# Editing a nanobody against a Fic family protein

The target was a Fic family protein from Pseudomonadota, possibly just one domain of it, and the binder was a 126-residue nanobody.

Target sequence: MYPPSYPPSYPQAIKLLTSLNNYDNQVITRQEWMDLLGLKDSRNFRKVYLNPALTAGLIEMTIPDKPNSPNQQYRLTTLGKAVVK

Starting nanobody: QVQLQESGGGLVQAGGSLRLSCAASGSDLSYTIVGWYRQAPGKEREFVAGIGVLDGTDYADSVKGRFTISRDNAKNTVYLQMNSLKPEDTAVYYCAVPRLLGARVRMRNLESYGYWGQGTQVTVSS

The predicted pose of the binder on its target:
């Protein structure tokens, strides 16, 4: 099931989530994810990809109590895993 | 069993162009990083160019502006367009993909790549 309002195109969203699903241990930092995707602009990545995926419930923080933690990582939710199946 | 096959190498005069291809089987290049590396005689294998899952690219400073990496997902193939070639570009060129995507995987990190092609020779005469 794909959330109705996800700002990246559907093919890009699938590639984003699939890259994390294929990632070892399925937990990734923002910088690791950007490197994997080939993206260099951190503000644009947060605005266009990261934050919308969080808002749509497709990914979640591993340290939700400290959103700005330098150790923050992201993983797929159950919904996010269902989307990339 | 991932297999990578480079092609398109050869002898070319300085200022000329070549296009290298890296065709893959056993791995869908749409969902991984792909790197091009080169090794000149007596030197270590060095990063040339990389392309990420969302087609973002990175280049070694020595080739920036002259080389272009691209991907054709329908053909499961990555290309390296090499323009304005110089004698110092002479090397065996390899394409490579990671065995696993993980915490130390970066386009520029040689140790990220676990599957390599056999290489294609590029020789640039002056």
């Amino acid at each position: 099931m794909y959330p109705p309002s996800y700002p990246p195109s559907y093919p890009q969203a699938i590639k984003l989530l699939t890259s994390l699903n294929n990632y070892d241990n399925q937990v990734i930092t923002r910088q690791e994810w950007m490197d994997l995707l080939g993206l260099k602009d951190s503000r644009n990545f947060r605005k266009v990809y990261l934050n919308p995926a969080l808002t749509a419930g497709l990914i979640e923080m591993t340290i939700p109590d400290k959103p700005n933690s330098p150790n923050q990582q992201y993983r797929l939710t159950t919904l996010g895993k269902a989307v990339v199946k | 069993q991932v297999q990578l096959q480079e092609s398109g190498g050869g002898l070319v005069q300085a200022g000329g162009s070549l296009r290298l291809s890296c065709a893959a089987s056993g791995s869908d290049l749409s969902y991984t990083i792909v790197g091009w590396y080169r090794q000149a005689p007596g030197k270590e294998r060095e990063f040339v160019a990389g392309i990420g899952v969302l087609d973002g690219t990175d280049y070694a400073d020595s080739v920036k502006g002259r080389f272009t990496i691209s991907r054709d997902n329908a053909k499961n193939t990555v290309y390296l367009q090499m323009n304005s070639l110089k004698p110092e570009d002479t090397a065996v060129y390899y394409c490579a993909v990671p065995r696993l995507l993980g915490a130390r995987v970066r386009m520029r990190n040689l140790e990220s790549y676990g599957y390599w092609g056999q290489g294609t020779q590029v020789t640039v005469s002056s």

The site on the target was largely helical, taking in the stretches from Q12 to Y23 and from Q31 to L37, along with Y49 and neighboring loops. Numbering runs sequentially along each chain, without an antibody scheme. All structures and outcomes were computed, and none was tested experimentally. Each trial edited the running best, initially the starting nanobody, and was compared with it.

## Trial 1

Two CDR2 edits, L to E at position 54 and T to A at position 57, gave a far poorer predicted binder. The binder's L54 had rested against target Q12, K15, L37 and Y49, while T57 made a backbone hydrogen bond to target K40. The variant could not be placed reliably. A charge in that partly hydrophobic patch may have been costly, though neither edit was tested alone.

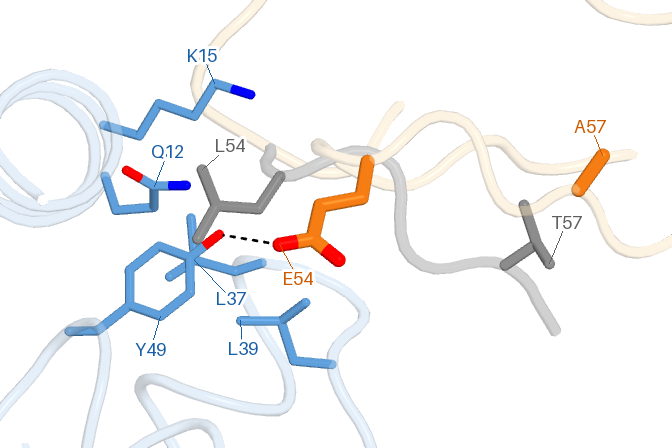
L to E at position 54 and T to A at position 57 near target K15, L37 and Y49, with old side chains gray, new ones orange and target residues blue. Here and below, any dashes link polar atoms that lie close in one sampled model; the text counts only contacts that most of the models share.

## Trial 2

G to S at position 56 (CDR2) and A to Y at position 103 (CDR3) were strongly disfavored by the calculation. The binder's G56 had only grazed target L37 and G38, and A103 had a backbone hydrogen bond to target Y23. Both edits added bulk, but with no dependable pose, crowding remained a guess.

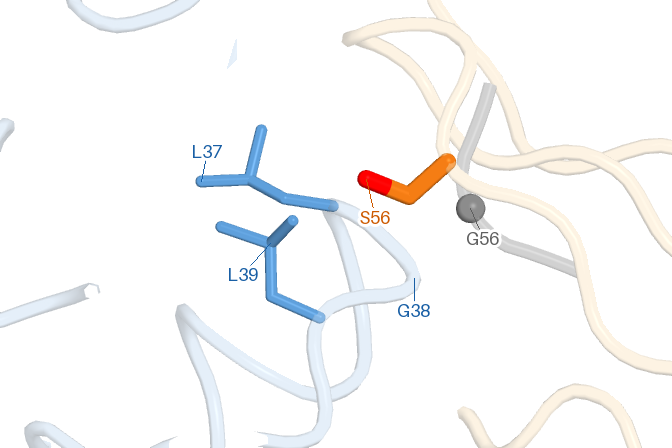
G to S at position 56, beside target L37, G38 and L39.

## Trial 3

With G to T at position 52, in CDR2, the modelled interaction became much weaker. The glycine had lain at the edge of contact with target L36, L37 and G38, and the variant found no convincing placement. This design may have been unable to accommodate a branched side chain there.

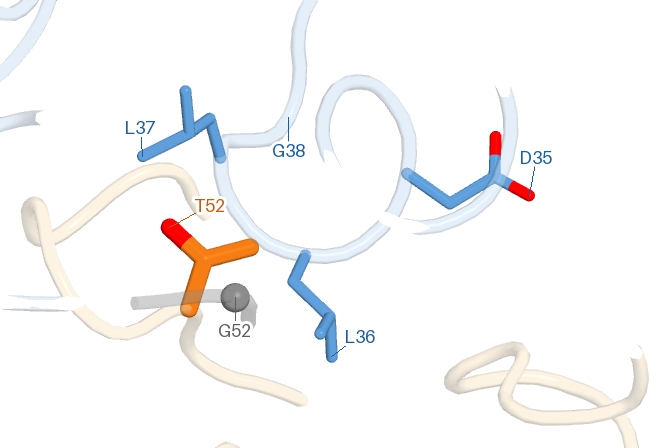
G to T at position 52, with target D35 to G38.

## Trial 4

L to F at position 101, in CDR3, was predicted to impair binding severely. The leucine had packed against target Y23 and L36, with a backbone-to-backbone hydrogen bond to D24. No trustworthy pose emerged, perhaps because the rigid ring was too large for that space.

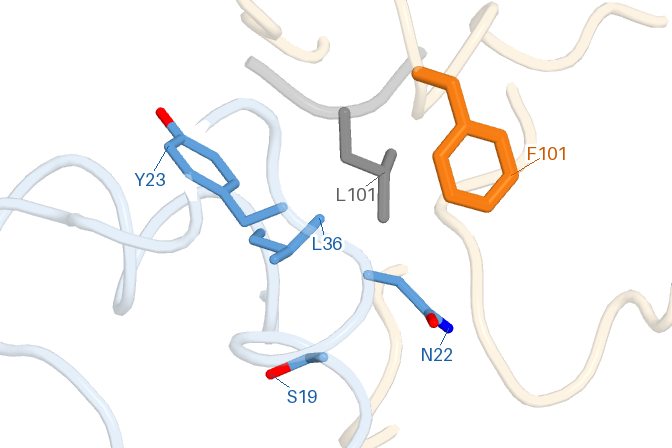
L to F at position 101, overlaid on the earlier pose near target Y23 and L36.

## Trial 5

Y to Q at position 31 (CDR1), together with V to L at position 53 (CDR2), was inferior by the score. The binder's Y31 had leaned on target K15 and T18. V53 had touched target K15, S19, L36 and L37, its backbone bonded to that of L36. A longer side chain might have disturbed this fit, but the pose was uncertain and the edits inseparable.

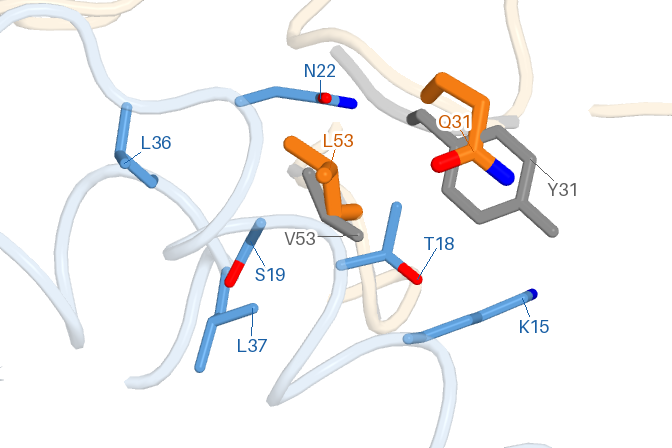
Y to Q at position 31 and V to L at position 53, near target K15, T18, L36 and L37.

## Trial 6

L to G at position 54 produced a much poorer predicted binder, with no reliable pose. The edit removed the side chain that had met target Q12, K15, L37 and Y49. Glycine can still form a backbone bond like the one to L37, so lost packing or a floppier CDR2 was the likelier cause.

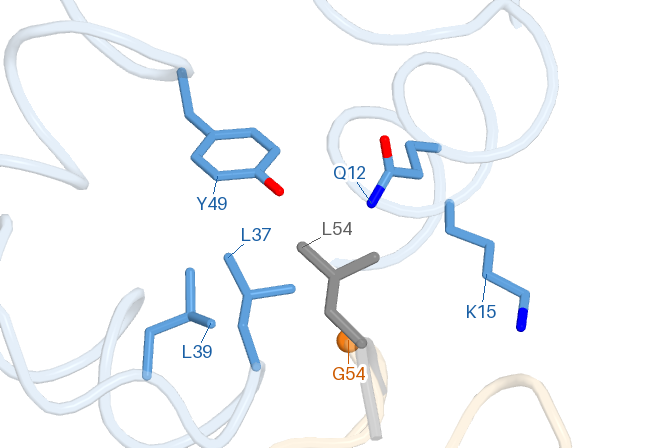
L to G at position 54, overlaid on the earlier pose among target Q12, K15, L37 and Y49.

## Trial 7

The calculation disfavored T to N at position 57 combined with L to I at position 101. The original residues had contacted target K40 and target Y23, D24 and L36, respectively. Isoleucine branches nearer the backbone than leucine and might have reshaped CDR3, but the variant's placement was too uncertain to tell.

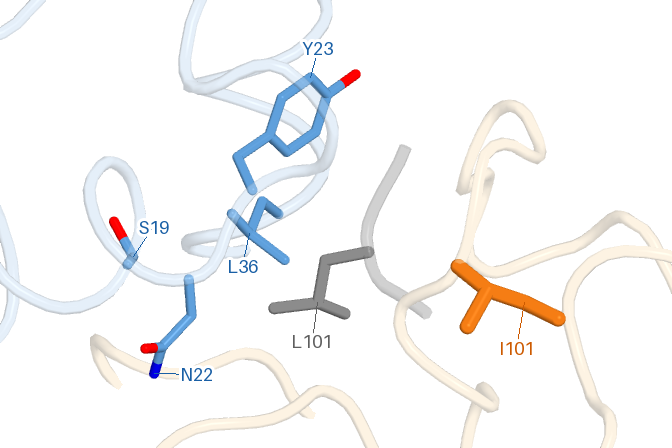
L to I at position 101, overlaid on the earlier pose near target Y23 and L36.

## Trial 8

Y to F at position 31 and I to F at position 33, both in CDR1, weakened the modelled interaction. The first removed a hydroxyl near target K15 and T18, and the second put a ring where isoleucine had met target L36. Without a credible pose, neither could be singled out.

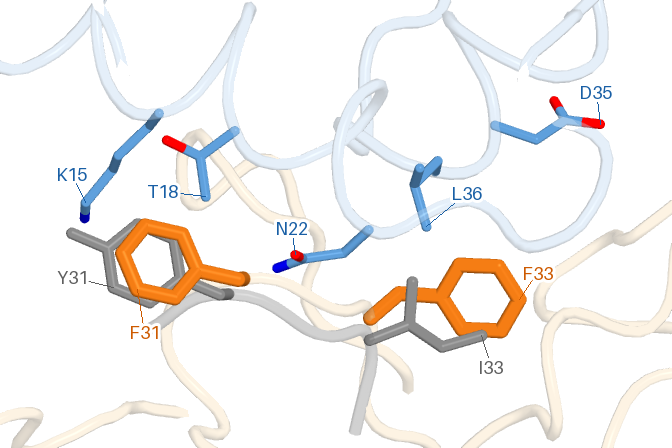
Y to F at position 31 and I to F at position 33, near target K15, T18 and L36.

## Trial 9

G to A at position 52, with R to D at position 106 in CDR3, was far inferior by the score. The binder's G52 had skimmed target L36 to G38, and R106 had brushed target D35. No pose was dependable. Repulsion between the two aspartates was plausible, as was poor tolerance of a side chain at position 52 in this design.

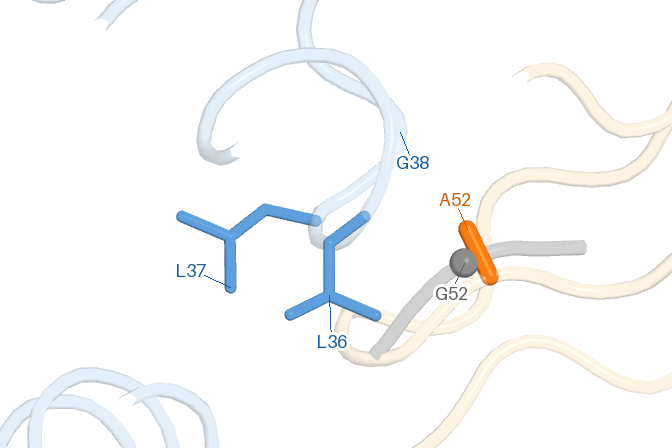
G to A at position 52, beside target L36, L37 and G38.

## Trial 10

L to S at position 101 and V to L at position 105, both in CDR3, gave a better predicted binder, which became the running best. The serine gave up packing on target Y23 and L36 and only brushed D24 and N25. Meanwhile L105 reached target E32 and L36, where valine had made no lasting contact.

The binder's G102 and A103 lost their backbone bonds to target Y23, but L100 now packed against it. Binder I33 also met target D35, and V53 gained a backbone bond to target L37. CDR3 seemed to have reassigned its hydrophobic contacts, with the credit belonging to the pair of edits.

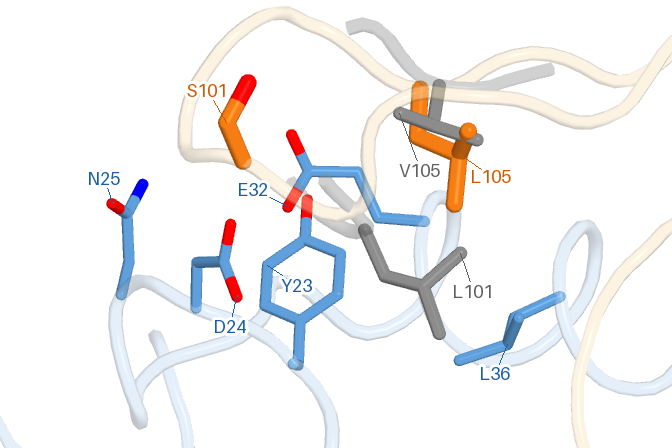
L to S at position 101 and V to L at position 105, with the old binder overlaid on the new pose near target Y23, E32 and L36.

## Trial 11

Y to K at position 31 left predicted binding about the same, and the tyrosine was kept. Packing on target K15 and T18 gave way to a glancing contact with N22, while binder V53 lost touch with target K15 and S19. These contacts apparently contributed little in this design.

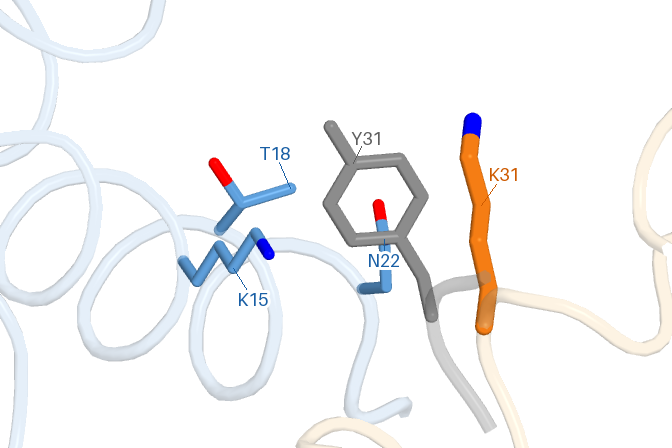
Y to K at position 31, near target K15, T18 and N22.

## Trial 12

D to K at position 55, in CDR2, was predicted to impair binding greatly. The aspartate had scarcely touched target L37, so direct contacts did not explain the loss of a reliable pose. Reversing the charge may have upset the loop or repelled the target's lysines.

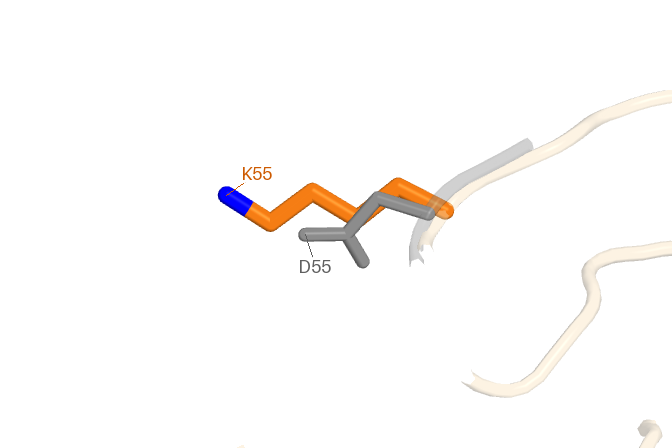
D to K at position 55, with no target residue close enough to draw.

## Trial 13

L to I at position 105 made the modelled interaction far weaker. Leucine had packed on target E32 and L36, whereas isoleucine met Y23 instead. A new salt bridge from binder R106 to target D35 did not compensate. Since the two side chains are isomers, shape probably mattered more than hydrophobicity alone.

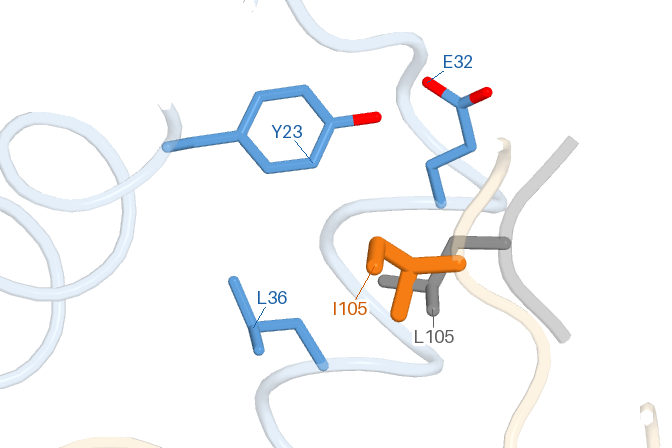
L to I at position 105, with target Y23, E32 and L36.

## Trial 14

The calculation heavily disfavored L to E at position 100, in CDR3. Leucine had packed on target Y23 and shared a backbone bond with D24, but glutamate only grazed D24. Binder I33 and M107 also lost their contacts with target D35. Trading a hydrophobic contact for a negative charge near an aspartate likely loosened the loop's hold.

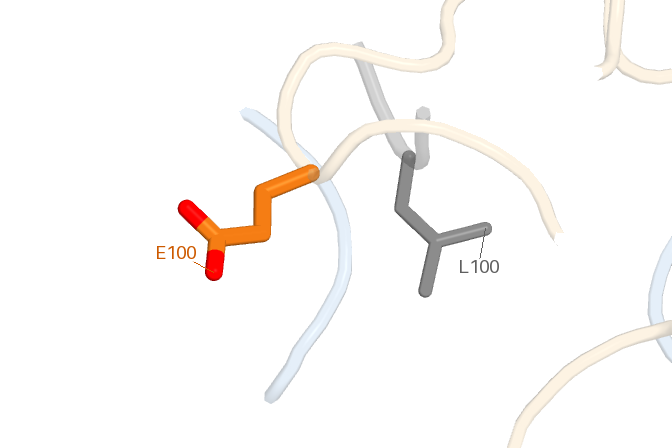
L to E at position 100, with the old binder overlaid on the new pose and no target residue close enough to draw.

## Trial 15

L to I at position 105 plus M to L at position 107 yielded a far poorer predicted binder. Binder L105 had contacted target E32 and L36, and M107 had a backbone bond to target D35. The variant had no secure placement. Isoleucine alone had been very costly, and the second edit did not rescue it.

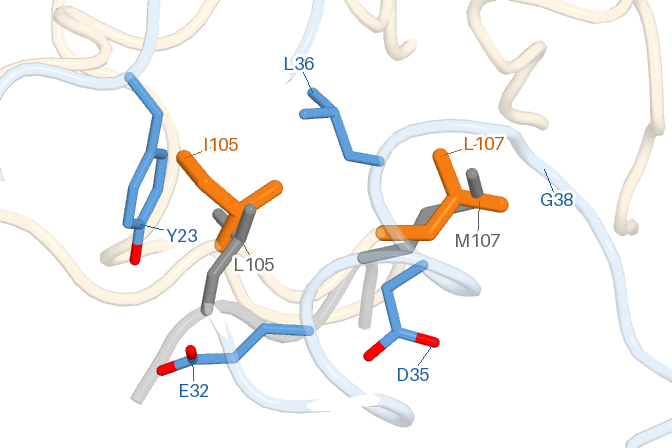
L to I at position 105 and M to L at position 107, near target E32, D35 and L36.

## Trial 16

L to F at position 54 and A to N at position 103 were superior by the score, and both entered the running best. Phenylalanine kept leucine's packing on target K15, L37, L39 and Y49 and the backbone bond to L37, while adding Q12 and L16. Asparagine only brushed target E32, whereas alanine had also grazed Y23.

Binder V53 and R104 gained backbone bonds to target K15 and E32, respectively, and L105 reached target Y23, although V53 left target S19. The ring may have filled its patch more fully, but the gain could not be assigned to either edit.

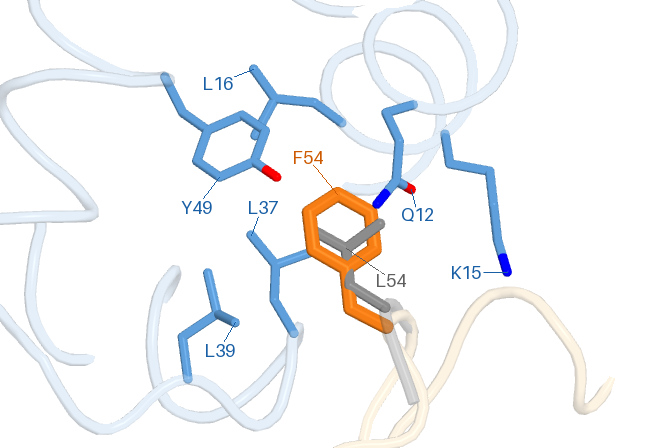
L to F at position 54, among target Q12, K15, L16, L37, L39 and Y49.

## Trial 17

With I to F at position 33 and L to P at position 105, the modelled interaction weakened sharply. Binder F33 kept target L36 but lost D35, while P105 kept target Y23 and E32 but lost L36. New contacts from binder R104 and a salt bridge from R106 to target D35 did not make up the difference. As in trial 13, position 105 had left target L36, though the ring at position 33 might also have hurt.

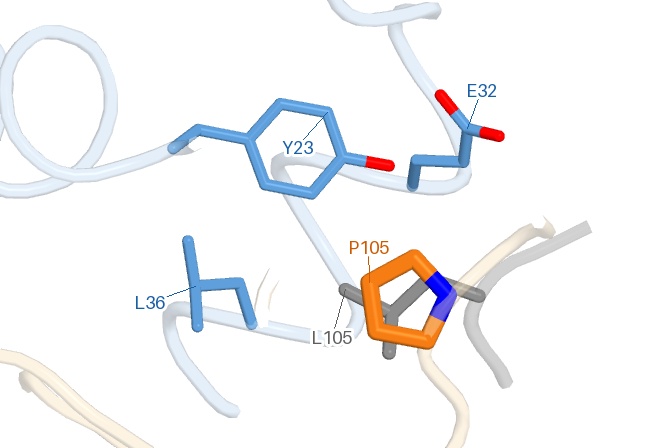
L to P at position 105, with target Y23, E32 and L36.

## Trial 18

G to T at position 52 was predicted to improve binding and joined the running best. Where glycine had hardly touched the target, threonine hydrogen-bonded to the backbone of L37 and packed on G38. The pose shifted: binder S27 and D28 bonded to target N22, and Y31 reached target S19. Binder I33 left target D35, and V53 lost its bonds to target K15 and L37.

The same edit had been strongly disfavored in trial 3. The intervening edits presumably allowed a pose in which threonine's hydroxyl could find a partner.

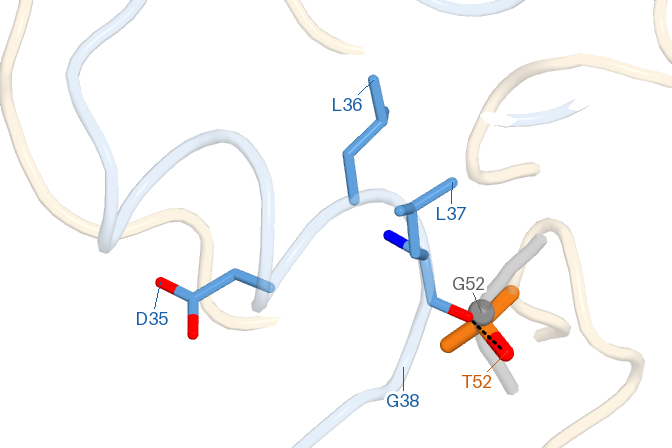
G to T at position 52, alongside target D35 to G38.

## Trial 19

F to L at position 54 was about level by the score, so phenylalanine stayed. Leucine retained target L37 and L39 but lost Q12, K15, Y49 and the backbone bond to L37. The ring's wider reach therefore seemed dispensable here, which cautioned against crediting it alone for trial 16.

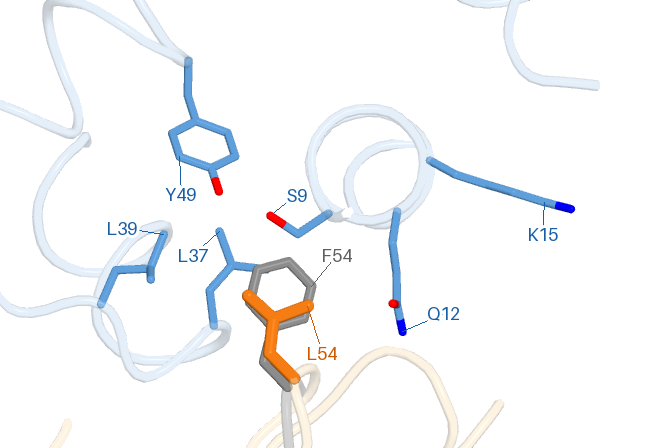
F to L at position 54, near target K15, L37, L39 and Y49.

## The overall best design

The design from trial 18 was the overall best, a far better predicted binder than the start, with a confidently modelled interface. It carried T52, F54, S101, N103 and L105.

Final nanobody: QVQLQESGGGLVQAGGSLRLSCAASGSDLSYTIVGWYRQAPGKEREFVAGITVFDGTDYADSVKGRFTISRDNAKNTVYLQMNSLKPEDTAVYYCAVPRLSGNRLRMRNLESYGYWGQGTQVTVSS

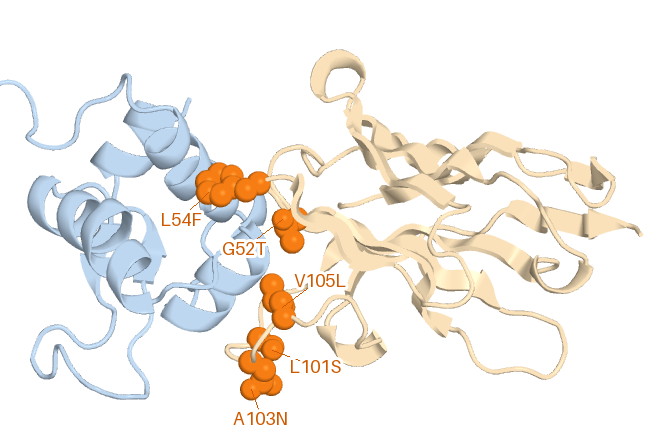
The final complex, with the target pale blue, the binder pale orange and side chains that differ from the start as orange spheres.

## What this target wants

The predictions favored hydrophobic side chains around target Y23, L36, L37 and L39. In CDR2, that meant leucine or phenylalanine at position 54, next to V53. In CDR3, it meant L100 against target Y23 and L105 against target E32 and L36, with the small S101 adopted alongside L105.

Polar contacts completed the final model. Binder T52 bonded to the backbone of target L37, an edit favored only after other changes. CDR1 hydrogen-bonded to target N22 and Y23, the CDR3 backbone bonded to target E32 and D35, and binder R104 formed a salt bridge with that D35.

On the binder, the predictions argued against glycine at position 54, lysine at 55, glutamate at 100, phenylalanine at 101 and isoleucine at 105. Glutamate at 54, phenylalanine at 33 and proline at 105 were suspect, but were tried only in pairs. Overall, the calculation favored well-fitting hydrophobic shapes, and an added salt bridge did not offset their loss.